The target is a bacterial thioredoxin-like fold domain-containing protein.

Target sequence: MKKIYIFGKPTCSVCKDAYNKIRYFKEKKDFNAEVIYFDMESVDGLTEGAYCEVFDIPTIIIFDEQKKELARWVKKPPISEEFLPYL

Starting minibinder sequence: NMSKAEKEALASEKQGDALREIAHAINKYLDLGDYKEMEKRIDEIINKFLAEVEDLVSDKLAKAMEETMKSLAKQIIESRAARQ

A model of the two together, with the target as the first chain:
């Protein structure tokens, strides 16, 4: 199963919009990927962000089934035409 | 010309940036066993943050933000140690 990591924080409206958009398309397109939100105000989010070399938010990363990075978007979330081809 | 609320929001953004830098420093130097360099980099990041927010927030708020950053850094270090 592919994974979509979304790094953001509660007060970041762009981050929330990106998360909501990706969840909307997952529901509508039923793509086979797990969507995981990381709160960069939490220990777990900061830890995972460092592992993934995330410096800015929002950051959205798509991984294949072997946890290989396929794409990432930094600060400006992708539109559906940009992220769907990876899924 | 910034309002108090706008200044505090900017300080919060700078704190988030600093925390991410701290998490990266921990990730880099903890694995290498270079604890002295890790602590030096964390101190440098915090001191840079304090300078950046000096004119944005009260001394009391800056001190609280610093203490929060130090507490989170300690928790990140402890979380990494528990996973090893």
């Amino acid at each position: 199963m592919k994974k979509i990591y979304i790094f953001g924080k509660p007060t970041c409206s762009v981050c929330k919009d990106a998360y909501n958009k990706i969840r909307y398309f997952k529901e509508k397109k039923d793509f086979n990927a797990e969507v995981i939100y990381f709160d960069m105000e939490s220990v777990d989010g900061l830890t995972e962000g460092a592992y993934c070399e995330v410096f800015d938010i929002p950051t959205i990363i798509i991984f294949d089934e072997q946890k290989k990075e396929l794409a990432r978007w930094v600060k400006k979330p992708p539109i559906s035409e940009e992220f769907l081809p990876y899924l | 010309n910034m309002s108090k609320a706008e200044k505090e929001a900017l300080a919060s953004e700078k704190q988030g940036d600093a925390l991410r830098e701290i998490a990266h420093a921990i990730n880099k130097y903890l694995d290498l066993g270079d604890y002295k360099e890790m602590e030096k980099r964390i101190d440098e990041i915090i001191n840079k943050f304090l300078a950046e927010v000096e004119d944005l927030v009260s001394d009391k708020l800056a001190k609280a933000m610093e203490e929060t950053m130090k507490s989170l850094a300690k928790q990140i270090i402890e979380s990494r140690a528990a996973r090893q």

All structures and shifts in binding below come from a computer model's assessment of each variant's interface, not from measurement.

What happens if binder arginine 20 is changed to tryptophan? In the starting design, our first reference, Arg20 sits on helix 1, rests against the target's Met40 and hydrogen bonds to the backbone of its Phe55.

Prediction: The change is expected to reduce affinity sharply. The variant cannot be placed on the target with confidence, so its contacts are unknown. A rigid double ring may not fit where a flexible arginine does. The reference keeps Arg20.

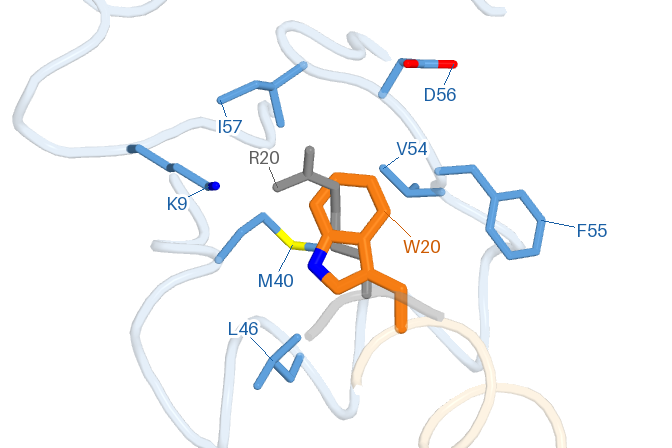
Arginine 20 to tryptophan, with the old side chain in gray, the new one in orange and target residues, including Met40 and Phe55, in blue. Dashes in these pictures mark polar contacts in a single prediction; only those that persist from model to model count as bonds in the text.

How does the binder respond to changing histidine 24 to phenylalanine? One turn along helix 1, His24 lies against the target's Ala50, Glu53 and Phe55 and forms a hydrogen bond with the backbone of Val54.

Prediction: Predicted binding is reduced, and His24 stays. No reliable bound arrangement emerges. Phenylalanine offers a flat ring but lacks histidine's nitrogens, so losing the hydrogen bond is a plausible cause.

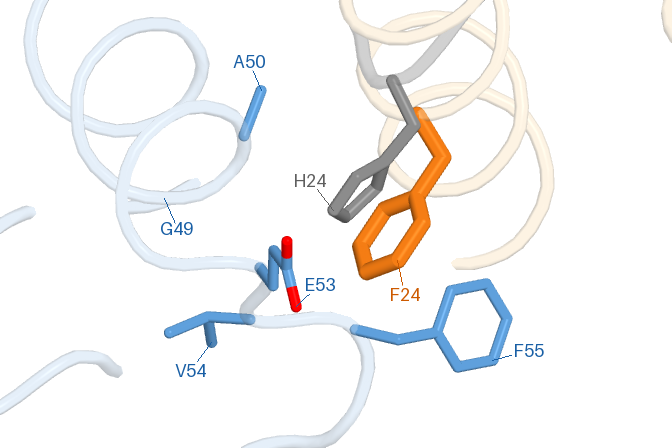
Histidine 24 to phenylalanine, beside target residues Ala50, Glu53, Val54 and Phe55.

What about alanine 23 to tyrosine? The methyl group of Ala23, also on the binder's first helix, meets the target's Leu46.

Prediction: This is predicted to be strongly deleterious, so the reference stands. The modelled complex is too uncertain to inspect, but an alanine in direct contact often marks a close approach between helices, and tyrosine could wedge them apart.

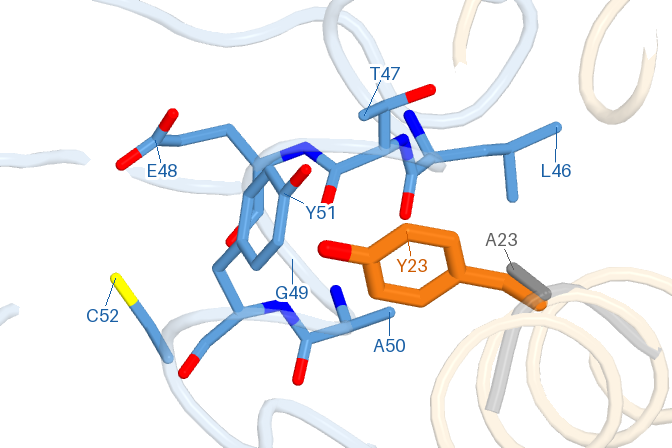
Alanine 23 to tyrosine, with the variant laid onto the earlier design's pose near target residues Leu46, Thr47 and Ala50.

What does changing serine 79 to leucine do? This round moves to the binder's helix 3, where Ser79 only grazes the target's Val43.

Prediction: Predicted binding is essentially unchanged, and the change is not kept. Leu79 does settle against the target's Val43 and Thr47, but extra nonpolar contact alone seems to be worth little at this spot.

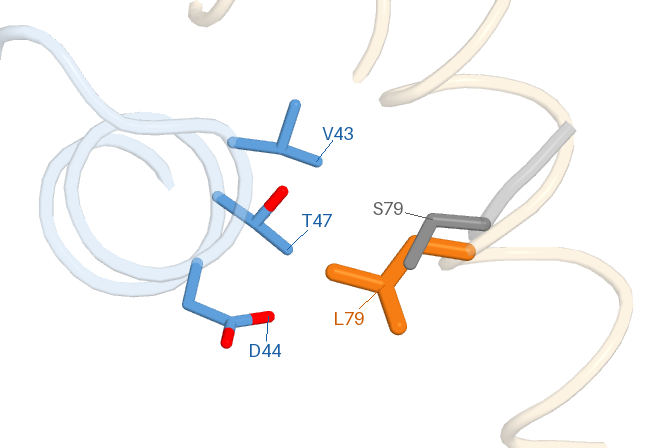
Serine 79 to leucine, with target residues Val43, Asp44 and Thr47.

And serine 79 to lysine? The same small serine, with its faint contact to the target's Val43, now gives way to a long, positively charged side chain.

Prediction: Lysine is expected to enhance affinity, and this variant becomes the reference. Lys79 lies along the target's Val43, Asp44 and Thr47 and forms a salt bridge with Asp44. Since leucine also reaches Val43 and Thr47 without benefit, the charge pairing is the likely difference.

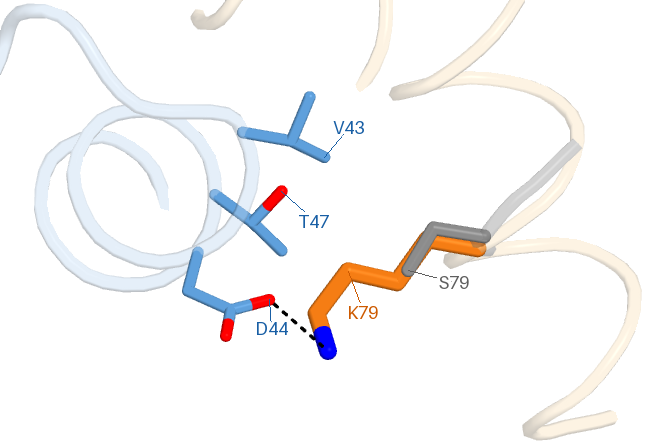
Serine 79 to lysine, with target residues Val43, Asp44 and Thr47.

What follows from changing leucine 72 to methionine? Leu72, earlier on the binder's helix 3, makes only glancing contact with the target's Val43.

Prediction: Predicted binding is improved, so Met72 joins Lys79 in the reference. It fits against the target's Ser42 and Val43, probably because an unbranched, flexible chain reaches farther than leucine. Helix 1 adjusts as well, which may contribute. Binder Asn27 gains a hydrogen bond to the backbone of target Ala50, while binder Arg20 picks up contact with Leu46 and loses its bond to the Phe55 backbone.

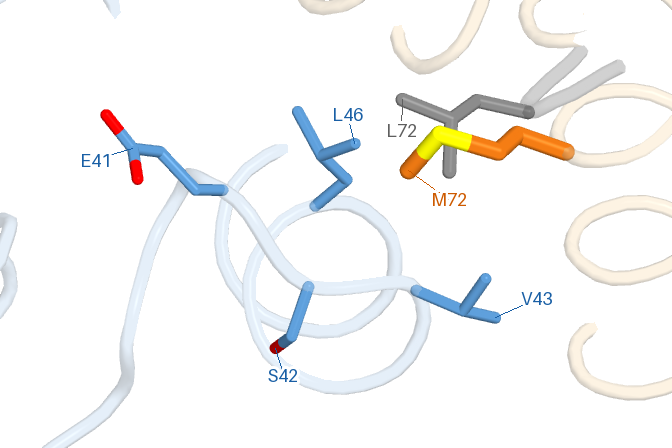
Leucine 72 to methionine, near target residues Glu41, Ser42, Val43 and Leu46.

Does changing aspartate 31 to lysine matter? Asp31, on the binder's helix 1, has no consistent contact with the target.

Prediction: The charge reversal is predicted to be beneficial and is carried forward. Lys31 has no lasting target contact either, and the only new feature is that binder Arg20 sits near the target's similarly charged Lys9. The contacts therefore do not explain the gain. One possibility is longer-range attraction to a target site rich in acidic residues.

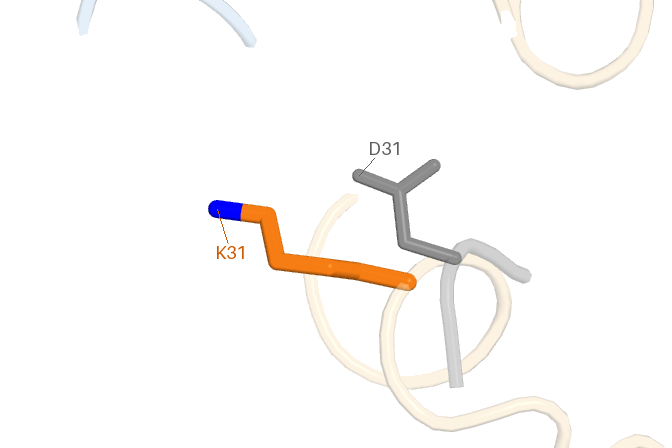
Aspartate 31 to lysine, with no target residue close enough to be drawn.

How does glutamine 75 to leucine fare? Gln75 sits on the binder's helix 3, between Met72 and Lys79, and leans on the target's Val43.

Prediction: The swap is predicted to be neutral, leaving the reference as it is. Leu75 touches the same valine. A nonpolar partner might seem a better match, but glutamine's own methylene groups may already supply the contact available.

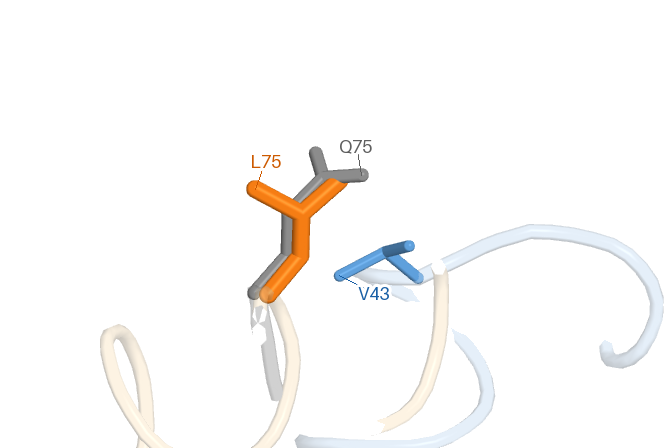
Glutamine 75 to leucine, next to target Val43.

What if the change is glutamine 75 to glutamate? This keeps roughly the shape that rests on the target's Val43 while adding a negative charge.

Prediction: Expected affinity stays about the same, and Gln75 remains. Glu75 still contacts Val43 and forms no salt bridge with the target, suggesting that the tip of this side chain matters little.

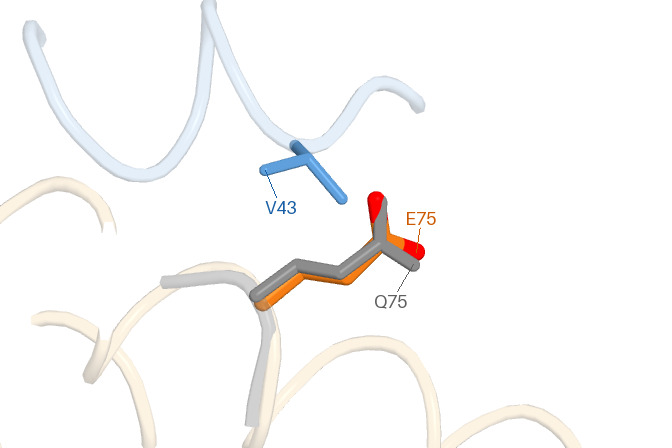
Glutamine 75 to glutamate, next to target Val43.

What comes of changing arginine 20 to asparagine? In the current reference, binder Arg20 contacts the target's Met40 and Leu46 and lies close to its positively charged Lys9.

Prediction: This change is expected to enhance affinity, and Asn20 enters the reference. It merely brushes the target's Met40, Leu46, Val54 and Phe55. Relief of the repulsion with Lys9 may outweigh the lost packing. Taken with the tryptophan result, this suggests that removing the charge helps only if the replacement is compact, although the two changes are made on different references.

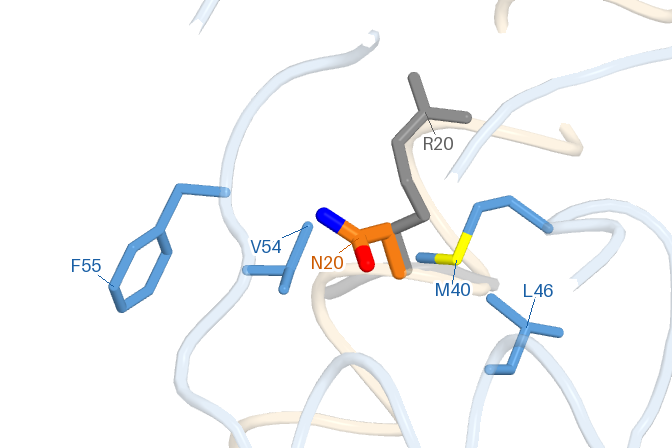
Arginine 20 to asparagine, among target residues Met40, Leu46, Val54 and Phe55.

What is the effect of asparagine 27 to valine? Asn27, on the binder's helix 1, sits against the target's Ala50 and hydrogen bonds to its backbone.

Prediction: Valine is predicted to be deleterious, so Asn27 is retained. Val27 contacts the target's Ala50 and Tyr51. Elsewhere, binder Asn20 bonds to the target's Val54 backbone, binder Arg80 bonds to Tyr51, and binder Met72 regains a contact with Ser42. These additions apparently fail to make up for asparagine's hydrogen bond, which a valine side chain cannot form. Valine's poor fit to helical geometry may also count against it.

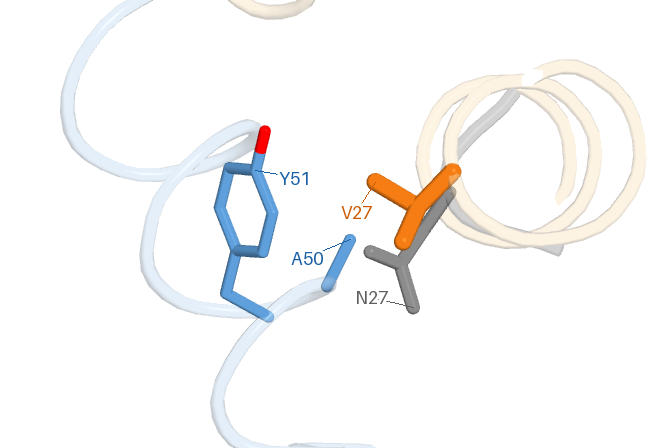
Asparagine 27 to valine, beside target residues Ala50 and Tyr51.

How does arginine 83 to tyrosine compare? Near the end of the binder's helix 3, Arg83 forms a salt bridge with the target's Glu48 and rests on Tyr51, while also approaching the positive charge of Lys67.

Prediction: Predicted binding is about level with the reference, which keeps Arg83. Tyr83 contacts the target's Thr47 and Tyr51 and hydrogen bonds to Glu48. Binder Ile76 also gains contact with Val43, and binder Lys79 with Asp44 and Thr47. It looks like an even trade, with the salt bridge exchanged for a hydrogen bond, more packing and less repulsion.

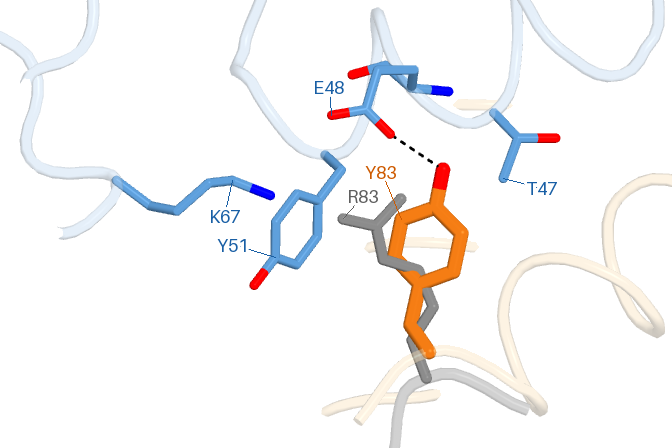
Arginine 83 to tyrosine, with target residues Thr47, Glu48, Tyr51 and Lys67.

What does alanine 23 to tryptophan bring? Binder Ala23 still faces the target's Leu46, now with asparagine one helical turn away at position 20.

Prediction: Predicted binding is greatly reduced, and the change is dropped. There is no dependable complex from which to read contacts. As with tyrosine, the simplest inference is that a large ring has nowhere to go.

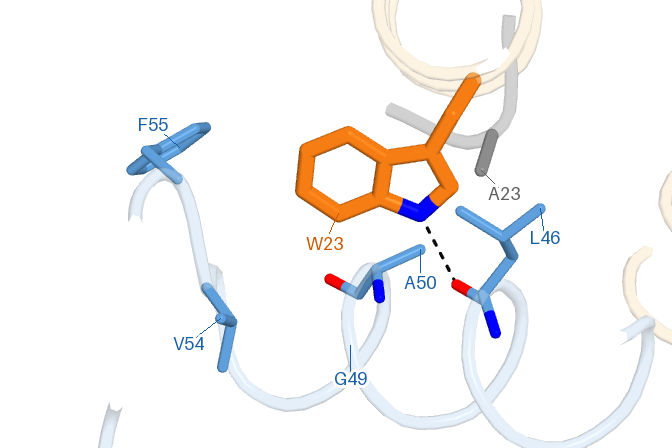
Alanine 23 to tryptophan, near target residues Leu46, Gly49, Ala50, Val54 and Phe55.

Where does changing arginine 83 to aspartate lead? A short acidic side chain replaces the binder arginine that pairs with the target's Glu48, touches Tyr51 and sits near Lys67.

Prediction: Aspartate is expected to reduce affinity, so Arg83 stays. Asp83 holds no steady contact with the target. Binder Asn27 loses its bond to the Ala50 backbone, and binder Lys79 shifts its packing from Val43 to Asp44 and Thr47. Unlike arginine and tyrosine, aspartate is probably too short to reach Tyr51, and Glu48 may repel it.

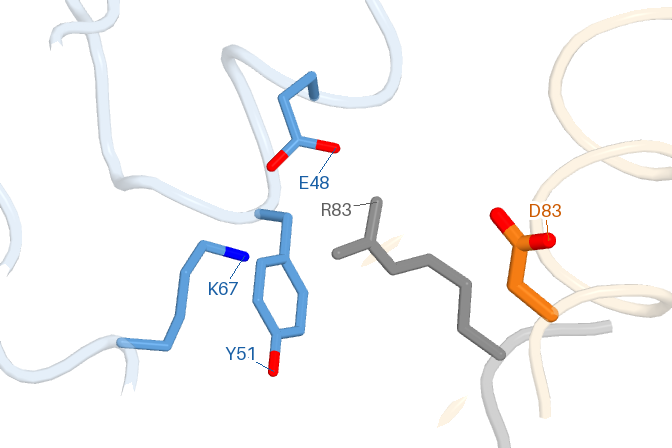
Arginine 83 to aspartate, with target residues Glu48, Tyr51 and Lys67.

What happens with glutamine 75 to methionine? This round gives the binder a flexible, nonpolar side chain where glutamine meets the target's Val43.

Prediction: Methionine is predicted to be neutral and is not adopted. It touches Val43 just as glutamine, leucine and glutamate do, so this contact seems largely indifferent to side-chain polarity.

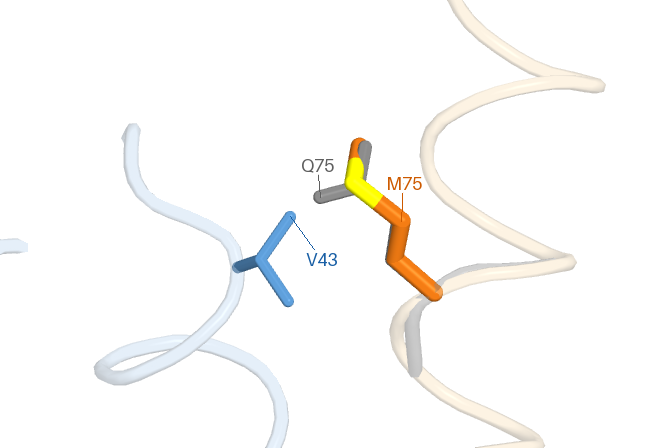
Glutamine 75 to methionine, next to target Val43.

How about alanine 23 to valine? This adds two methyl groups to the binder side chain that rests on the target's Leu46.

Prediction: Even this modest enlargement is expected to reduce affinity severely, and Ala23 is kept. The variant's position on the target is again uncertain. Valine branches right beside the backbone, and its result, alongside those for tyrosine and tryptophan, points to a gap with little room beyond a methyl group.

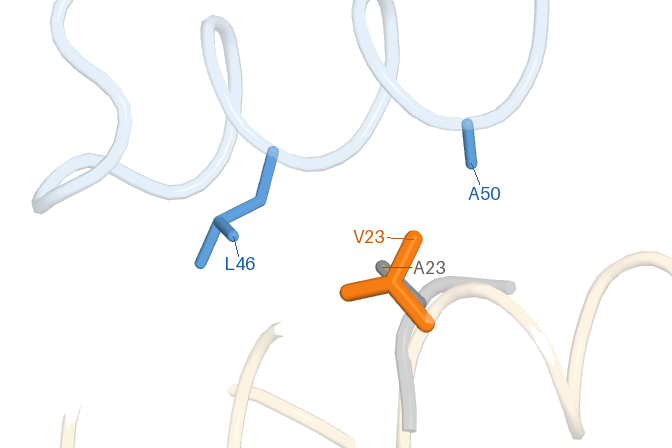
Alanine 23 to valine, beside target residues Leu46 and Ala50.

The best design of the series carries four changes: serine 79 to lysine, leucine 72 to methionine, aspartate 31 to lysine and arginine 20 to asparagine. Its predicted binding is far better than that of the starting design, and its interface is modelled with confidence.

Final sequence: NMSKAEKEALASEKQGDALNEIAHAINKYLKLGDYKEMEKRIDEIINKFLAEVEDLVSDKLAKAMEETMKSMAKQIIEKRAARQ

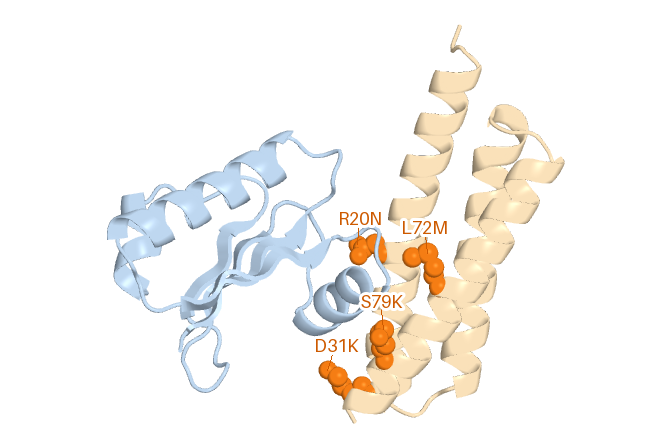
The whole final complex, with the target in pale blue, the binder in pale orange and the side chains that differ from the start as orange spheres.

The predictions favor a binder that lays two helices over the target's surface from Val43 to Phe55. Binder Leu19, Ala23 and Ile76 provide nonpolar contact with the target's Leu46, and Arg80 rests on its Tyr51, though of these only position 23 is varied here. It does best as alanine. Binder positions 24 and 27 favor polar side chains, histidine and asparagine, that can hydrogen bond to the target's backbone, while position 20 favors a compact, uncharged one. Lysine is preferred to aspartate at position 31, despite having no direct partner.

On helix 3, the predictions favor a flexible methionine at 72 to reach the target's Val43, a lysine at 79 to pair with Asp44, and an arginine or tyrosine at 83 to engage Glu48 and Tyr51. Position 75 tolerates every replacement tried. The choices to avoid, on these predictions, are extra bulk at 23, a large ring at 20, nonpolar replacements at 24 and 27, and a short acidic side chain at 83.